This site on an ArsR-type helix-turn-helix protein from Actinomycetes poses a problem of mixed charge: arginines, carboxylates and a few nonpolar side chains lie close together, and an antibody Fv must accommodate them all. Nothing here is measured experimentally; all structures and binding effects are computational predictions.

Target sequence: MQFQSPEEYKVEVFRALGDPIRLDIMSRMIHSEEVACTDLERILPVSKSTISYHIKVLSGAGLVHVRKEGRNYFYRARRDIIDEHLPGLQDLIDAPR

Starting Fv: VH: EVQLVQSGAEVKKPGESLKISCKGSGYTFTDHFIHWVRQAPGQRLEWMGSIDTDTGKPAYNQKFKDRFVFSLDTSVSTAYLQISSLKAEDTAVYYCARIQSISKSYWGQGTTVTVSS VL: DIQMTQSPSSVSASVGDRVTITCSASQGIRKYVNWYQQKPGKAPKLLIYHASFLQSGVPSRFSGSGSGTDFTLTISSLQPEDFATYYCQYPLYGSWTFGGGTKLEIK

Predicted complex (target, then binder):
């Protein structure tokens, strides 16, 4: 995913993270390396279609990589993007509520 | 069926080197990190670090930055742990592991290393 | 760096007993604790992930709870096959930390 400027990219990231479900998903990905769609269905109080919507939003902001294995979907944080462009994001996501 | 198969037990003398292999099968090897975990006799599990199997970039626990090297041969779906200048305290079982998801991990059978005079 | 402290270091119990093992983190880690079972000569096996979720195929007598800094693993009715050492783990990306382990012996 490419953006016209670093400022535009940051805005897209904040929009993508401006939701408690998406923050929860991101936090779990950094505490599991990879997250199965079926894991999120067990953990989160939302439907499978709602999970898919949230993943699309995160992926569209370049924060999540999606891997398909057969009929199963797996999600992981784009650590390369986060480490390079969003230093401190992990601390922000993991901050006490 | 996902499997991680490690090389056999090693008996070594102090000052020697060794290289443990961990061969992954039943999955796309470059999709998952390989983690290395050490367990000395009667001791806790210690995370040594990991290697990104897509990029080859290792990350080491600070305790294991010296003498321990992670590497790959992706053409044979294999990760390696090399230990140089072996010491008696390197006597341990060494595990490789990969995480598939929050709810699923796979571990090799362990490689027992004995370092004695 | 996060330190994980387990207690007790060992426990002897009879079949049918309720056993509770605790794990304390040096800082708040929300719910991000995994529990592993390790039998002699075997690799660790994941039992519970993210504090309270059972791994597929794990008997329902195992349960986990906790948040913040204090976490527990409970076996509600101990079985002979539960003889093992149990480890908590903080599974942070790029830096795993294991607790010191709890050896469970069956009388």
């Amino acid at each position: 995913m490419q953006f016209q400027s670093p400022e535009e990219y940051k805005v897209e990231v904040f929009r993508a993270l401006g939701d408690p479900i998406r923050l929860d998903i991101m936090s779990r990905m950094i505490h599991s390396e990879e997250v199965a769609c079926t894991d999120l269905e067990r953990i989160l109080p939302v439907s499978k279609s709602t999970i898919s919507y949230h993943i699309k939003v995160l992926s569209g902001a370049g924060l999540v990589h999606v891997r398909k294995e057969g009929r199963n979907y797996f999600y992981r944080a784009r650590r390369d993007i986060i480490d390079e462009h969003l230093p401190g994001l992990q601390d922000l996501i993991d901050a006490p509520r | 069926e996902v499997q991680l198969v490690q090389s056999g037990a090693e008996v070594k003398k102090p000052g020697e080197s060794l290289k443990i292999s961990c061969k992954g099968s039943g999955y796309t090897f470059t999709d998952h990190f390989i983690h290395w975990v050490r367990q000395a006799p009667g001791q806790r599990l210690e995370w040594m670090g990991s290697i990104d199997t897509d990029t080859g970039k290792p990350a080491y626990n600070q305790k294991f930055k010296d003498r321990f090297v992670f590497s790959l041969d992706t053409s044979v779906s294999t990760a390696y742990l090399q230990i140089s200048s072996l010491k008696a305290e390197d006597t341990a079982v060494y595990y490789c592991a990969r995480i598939q998801s929050i709810s699923k991990s796979y571990w090799g059978q362990g490689t027992t290393v004995t370092v004695s005079s | 760096d996060i330190q994980m402290t387990q207690s007790p270091s060992s426990v002897s119990a009879s079949v049918g007993d309720r056993v509770t093992i605790t794990c304390s983190a040096s800082q708040g880690i929300r719910k991000y604790v995994n529990w592993y079972q390790q039998k002699p000569g075997k690799a660790p096996k994941l039992l519970i992930y993210h504090a309270s979720f059972l791994q597929s195929g794990v008997p329902s007598r195992f349960s986990g709870s906790g948040s913040g800094t204090d976490f527990t693993l409970t076996i509600s009715s101990l079985q002979p096959e539960d003889f093992a050492t149990y480890y908590c783990q903080y599974p942070l990306y790029g830096s795993w930390t294991f607790g010191g382990g709890t050896k469970l012996e069956i009388k």

Numbering is sequential along each chain. Antibody residues are marked HC (heavy chain) or LC (light chain), and unmarked residues are the target's. Each round modifies the parent sequence, the best design up to that point.

In round 1, when LC tyrosine 49 to proline, histidine 50 to tyrosine and phenylalanine 53 to methionine are applied, binding is predicted to weaken. LC 50 and 53, in CDR-L2, keep their contacts with Arg28 and Ile43. Proline at framework position LC 49 cannot hydrogen-bond to Arg42 as tyrosine does, a plausible cost.

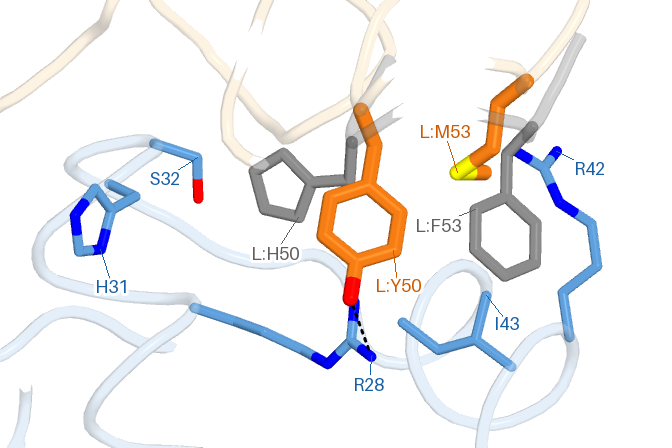
LC histidine 50 to tyrosine and phenylalanine 53 to methionine near Arg28 and Ile43, with old side chains gray, new ones orange and target residues blue. Each close-up shows one of several predicted models, with close polar atoms joined by dashes; the text counts only contacts that most of the models share.

In round 2, the LC histidine 50 to glutamate variant is predicted to bind better. Histidine hydrogen-bonds to the helical Arg28; glutamate forms a salt bridge with it and also lies against Ile43. Charge pairing combined with sufficient reach probably explains the gain. This becomes the parent sequence.

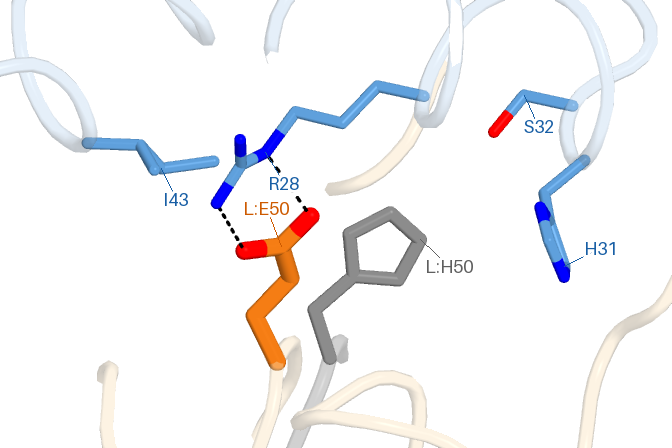
LC histidine 50 to glutamate, with Arg28 and Ile43.

In round 3, the form with HC aspartate 31 to arginine and LC arginine 30 to phenylalanine is modelled to grip more tightly. In CDR-L1, phenylalanine gives up bonds to Ile93 and Asp94 but rests against Arg97, removing a like-charge pairing. In CDR-H1, arginine keeps the backbone hydrogen bond to Arg76 and lies along Arg67 despite their shared charge. Both changes are carried forward, their contributions unresolved.

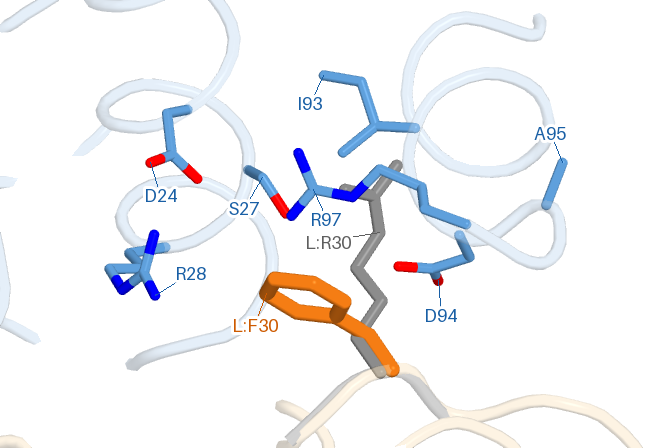
LC arginine 30 to phenylalanine, with Asp94 and Arg97.

In round 4, the prediction for HC phenylalanine 33 to glutamate is that binding falls sharply. The ring sits against Glu33 in a target loop, and without it the complex cannot be modelled reliably. Repulsion between carboxylates is a likely cause.

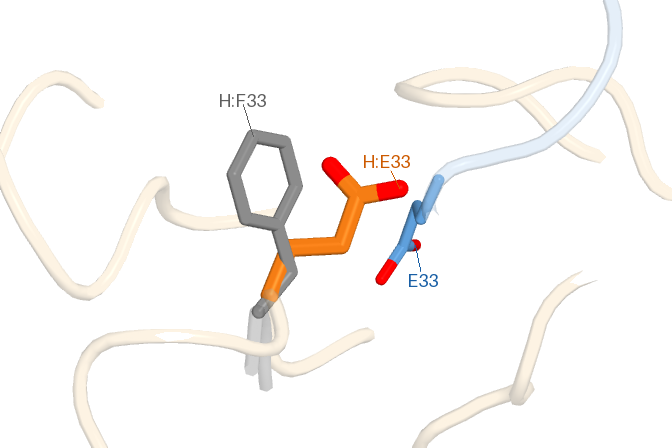
HC phenylalanine 33 to glutamate, overlaid on the earlier pose beside Glu33.

Round 5, HC isoleucine 99 to tyrosine with LC proline 91 to leucine, gives a much worse predicted binder. These CDR-H3 and CDR-L3 residues originally fit against Glu33 and His31, respectively, which their larger replacements only graze. Either may disturb its loop's shape.

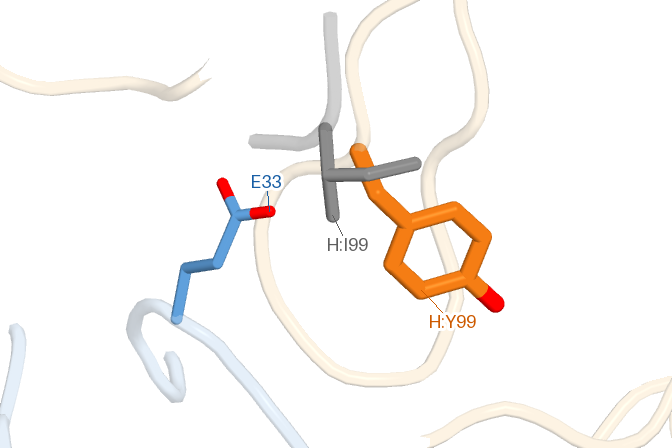
HC isoleucine 99 to tyrosine, with Glu33.

In round 6, when HC histidine 32 to tyrosine, HC aspartate 52 to asparagine and LC isoleucine 29 to valine are applied, binding should weaken, by prediction. Tyrosine adds hydrogen bonds to Glu34 and Arg67, which histidine scarcely reaches. The other positions make no stable target contact before or after, so contacts do not explain the decline.

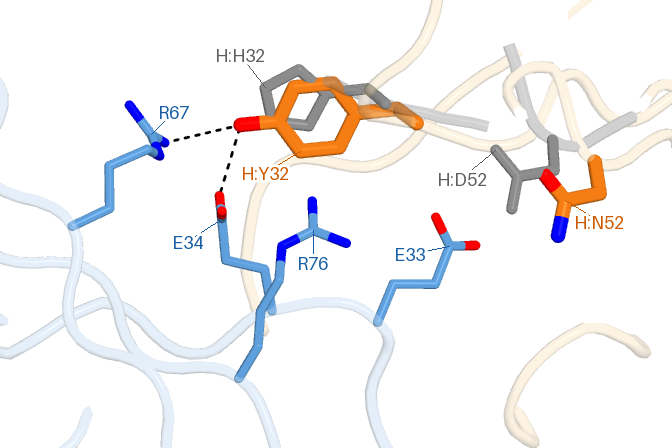
HC histidine 32 to tyrosine and aspartate 52 to asparagine, with Glu34 and Arg67.

In round 7, the variant with LC leucine 54 to phenylalanine and leucine 92 to glutamine is expected to bind far worse. LC 54 loses its backbone hydrogen bond to Arg42, LC Phe53 also leaves that arginine, and LC 92 largely withdraws from His31. Either region could account for the loss.

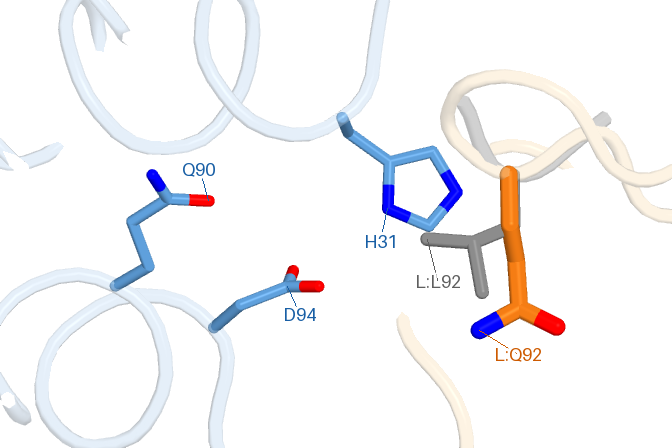
LC leucine 92 to glutamine, with His31 and Asp94.

In round 8, the LC tyrosine 90 to tryptophan form is predicted to grip about as tightly. Nonpolar contact with His31 gives way to a hydrogen bond, apparently an even exchange. The parent sequence stays.

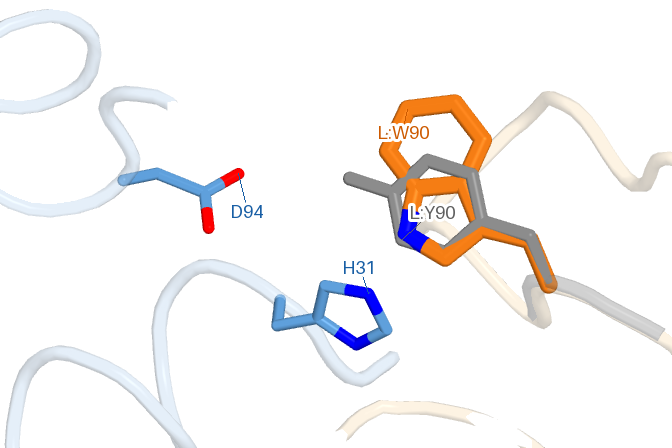
LC tyrosine 90 to tryptophan, with His31 and Asp94.

In round 9, the call for HC arginine 31 to serine, HC phenylalanine 33 to leucine and LC tyrosine 49 to methionine is a steep drop in predicted binding. Leucine still meets Glu33, but serine loses Arg67, and methionine loses Arg42 and Ile43. HC Ile102 in CDR-H3 also sheds contacts, suggesting a wider loosening.

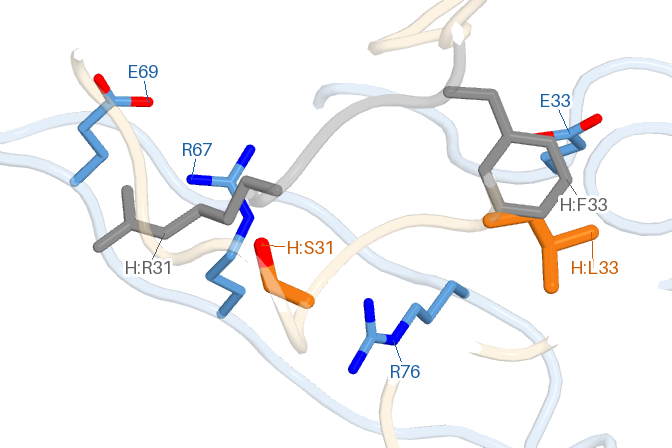
HC arginine 31 to serine and phenylalanine 33 to leucine, with Glu33, Arg67 and Arg76.

Round 10, HC arginine 31 to aspartate with LC glutamate 50 to aspartate and phenylalanine 53 to aspartate, yields a much worse predicted binder. HC Asp31 pairs with Arg67 and LC Asp50 with Arg28, yet LC 50, LC 53 and HC Ile102 all lose Ile43. Salt bridges seemingly cannot compensate for uncovering this hydrophobic residue.

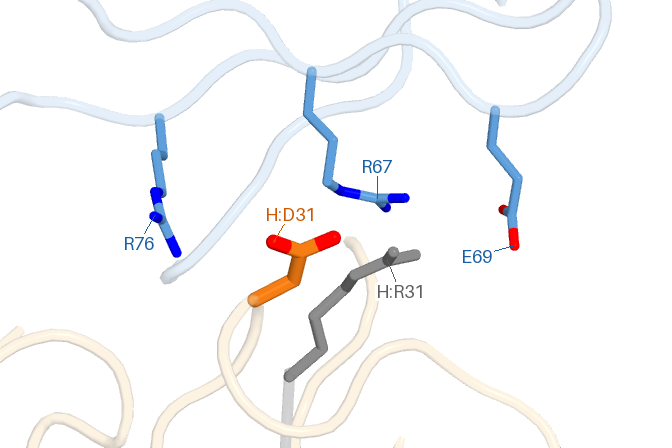
HC arginine 31 to aspartate, with Arg67 and Arg76.

In round 11, when HC histidine 32 to tyrosine, LC tyrosine 90 to tryptophan and LC leucine 92 to lysine are applied, modelled binding strengthens. HC Tyr32 again bonds to Glu34 and Arg67, and LC Trp90 lies against His31. Lysine preserves leucine's contact with His31 while its amine pairs with Asp94. CDR-L1 also gains contacts with Pro96 and Arg97. No change can be credited alone, and all three enter the parent sequence.

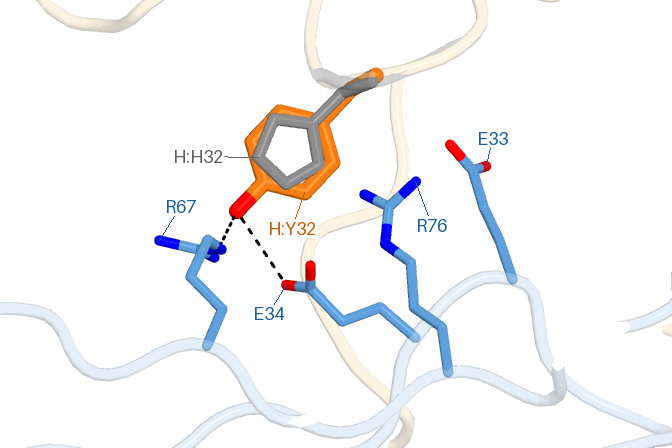
HC histidine 32 to tyrosine, with Glu34 and Arg67.

In round 12, the variant with HC arginine 31 to threonine, LC glycine 28 to aspartate and LC tyrosine 32 to leucine is predicted to bind far worse. Threonine loses Arg67, aspartate forfeits glycine's backbone hydrogen bond with Arg97, and leucine keeps His31 but loses Ser27 and Arg28. The cost may be shared.

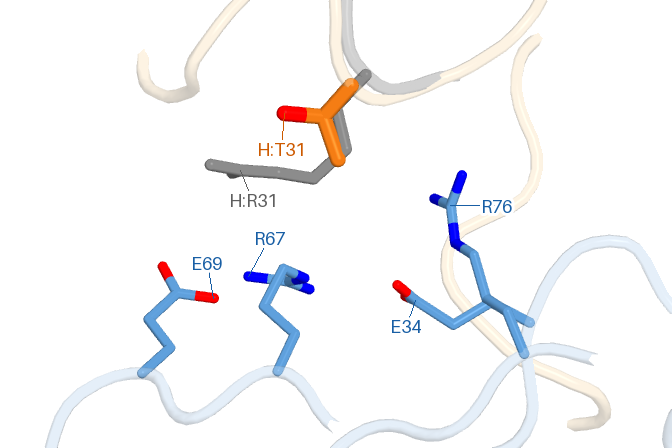
HC arginine 31 to threonine, with Arg67 and Arg76.

In round 13, the form with HC serine 101 to tyrosine, HC serine 103 to asparagine and LC glutamate 50 to valine is expected to grip far less tightly. No dependable binding geometry emerges. In the parent sequence both CDR-H3 serines hydrogen-bond to Asp39, and larger residues may not fit; valine also cannot pair with Arg28.

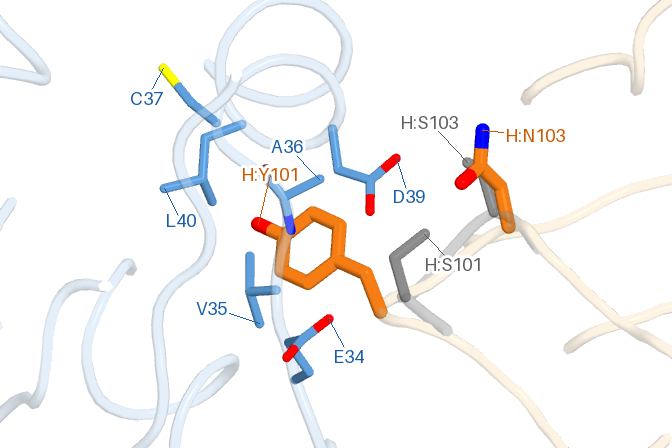
HC serine 101 to tyrosine and serine 103 to asparagine, overlaid on the earlier pose near Ala36 and Asp39.

In round 14, the prediction for HC tyrosine 32 to isoleucine, HC serine 101 to proline and LC phenylalanine 53 to histidine is that binding falls sharply. The antibody's placement is again uncertain. Proline lacks the hydroxyl that serine offers Asp39, isoleucine cannot bond to Glu34 or Arg67, and histidine is a more polar neighbour for Ile43; any could contribute.

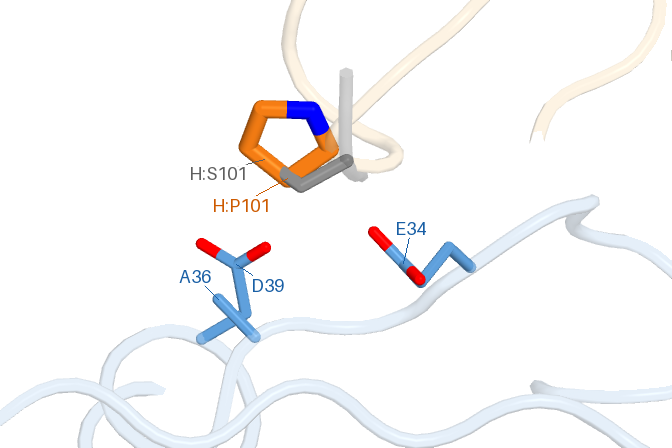
HC serine 101 to proline, with Ala36 and Asp39.

Round 15, HC tyrosine 32 to phenylalanine with LC leucine 54 to asparagine, leaves predicted binding essentially unchanged. The ring stays against Glu34 without its hydrogen bonds, and asparagine keeps the backbone bond to Arg42. The salt bridge from LC Lys92 to Asp94 disappears while HC His35 regains a bond to Glu33, so neither the bridge nor the hydroxyl appears indispensable. The parent sequence is retained.

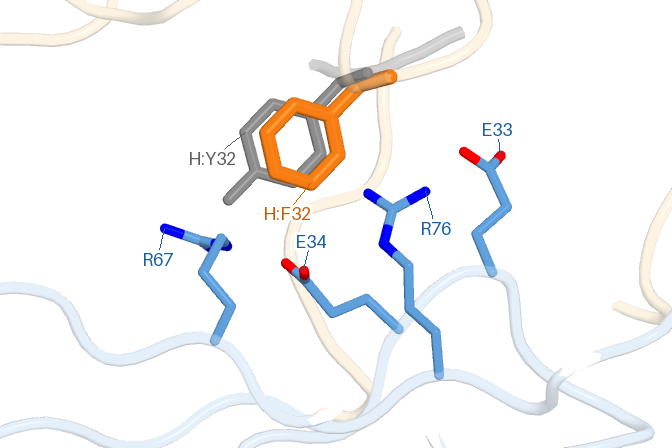
HC tyrosine 32 to phenylalanine, with Glu34 and Arg67.

In round 16, when HC arginine 31 to tyrosine is applied, predicted binding persists at about the same level. Tyrosine likewise lies along Arg67 and keeps the backbone bond to Arg76, suggesting that positive charge is unnecessary here. The change is not kept.

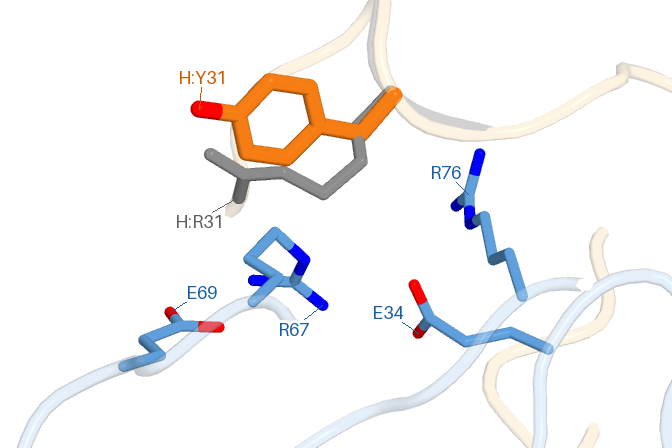
HC arginine 31 to tyrosine, with Arg67 and Arg76.

The best design is that of round 11, with a confidently modelled interface and far better predicted binding than the start. It carries HC Arg31 and Tyr32, and LC Phe30, Glu50, Trp90 and Lys92.

Final Fv: VH: EVQLVQSGAEVKKPGESLKISCKGSGYTFTRYFIHWVRQAPGQRLEWMGSIDTDTGKPAYNQKFKDRFVFSLDTSVSTAYLQISSLKAEDTAVYYCARIQSISKSYWGQGTTVTVSS VL: DIQMTQSPSSVSASVGDRVTITCSASQGIFKYVNWYQQKPGKAPKLLIYEASFLQSGVPSRFSGSGSGTDFTLTISSLQPEDFATYYCQWPKYGSWTFGGGTKLEIK

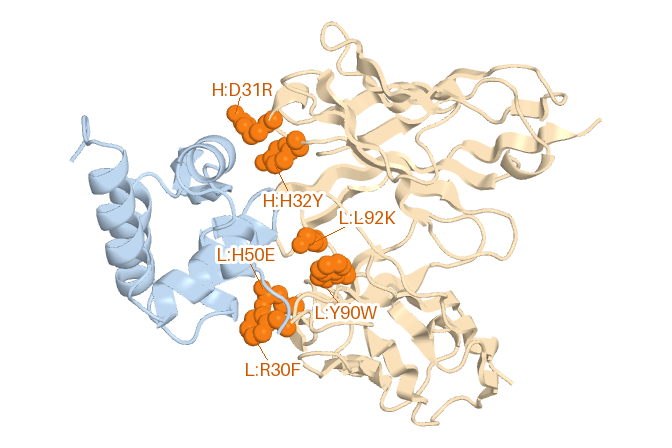
The final complex, with the target pale blue, the antibody pale orange and side chains that differ from the start as orange spheres.

For this target, the predictions most directly favor glutamate at LC 50, pairing with Arg28 while reaching Ile43, and disfavor glutamate at HC 33, beside Glu33. Arginine or tyrosine serves at HC 31 against Arg67, and tyrosine or tryptophan at LC 90 against His31.

Evidence from combined changes favors aromatic rings at HC 32 by Glu34 and LC 30 by Arg97, tyrosines at LC 32 and 49 for Ser27 and Arg42, and lysine at LC 92 along His31. It also supports keeping small hydroxyl side chains at HC 101 and 103 for Asp39, and hydrophobic ones at HC 102 and LC 53 over Ile43. The predictions caution against enlarging HC 99 and LC 91 together, disrupting the backbone bonds at LC 28 and 54, and trading close nonpolar contact for additional salt bridges.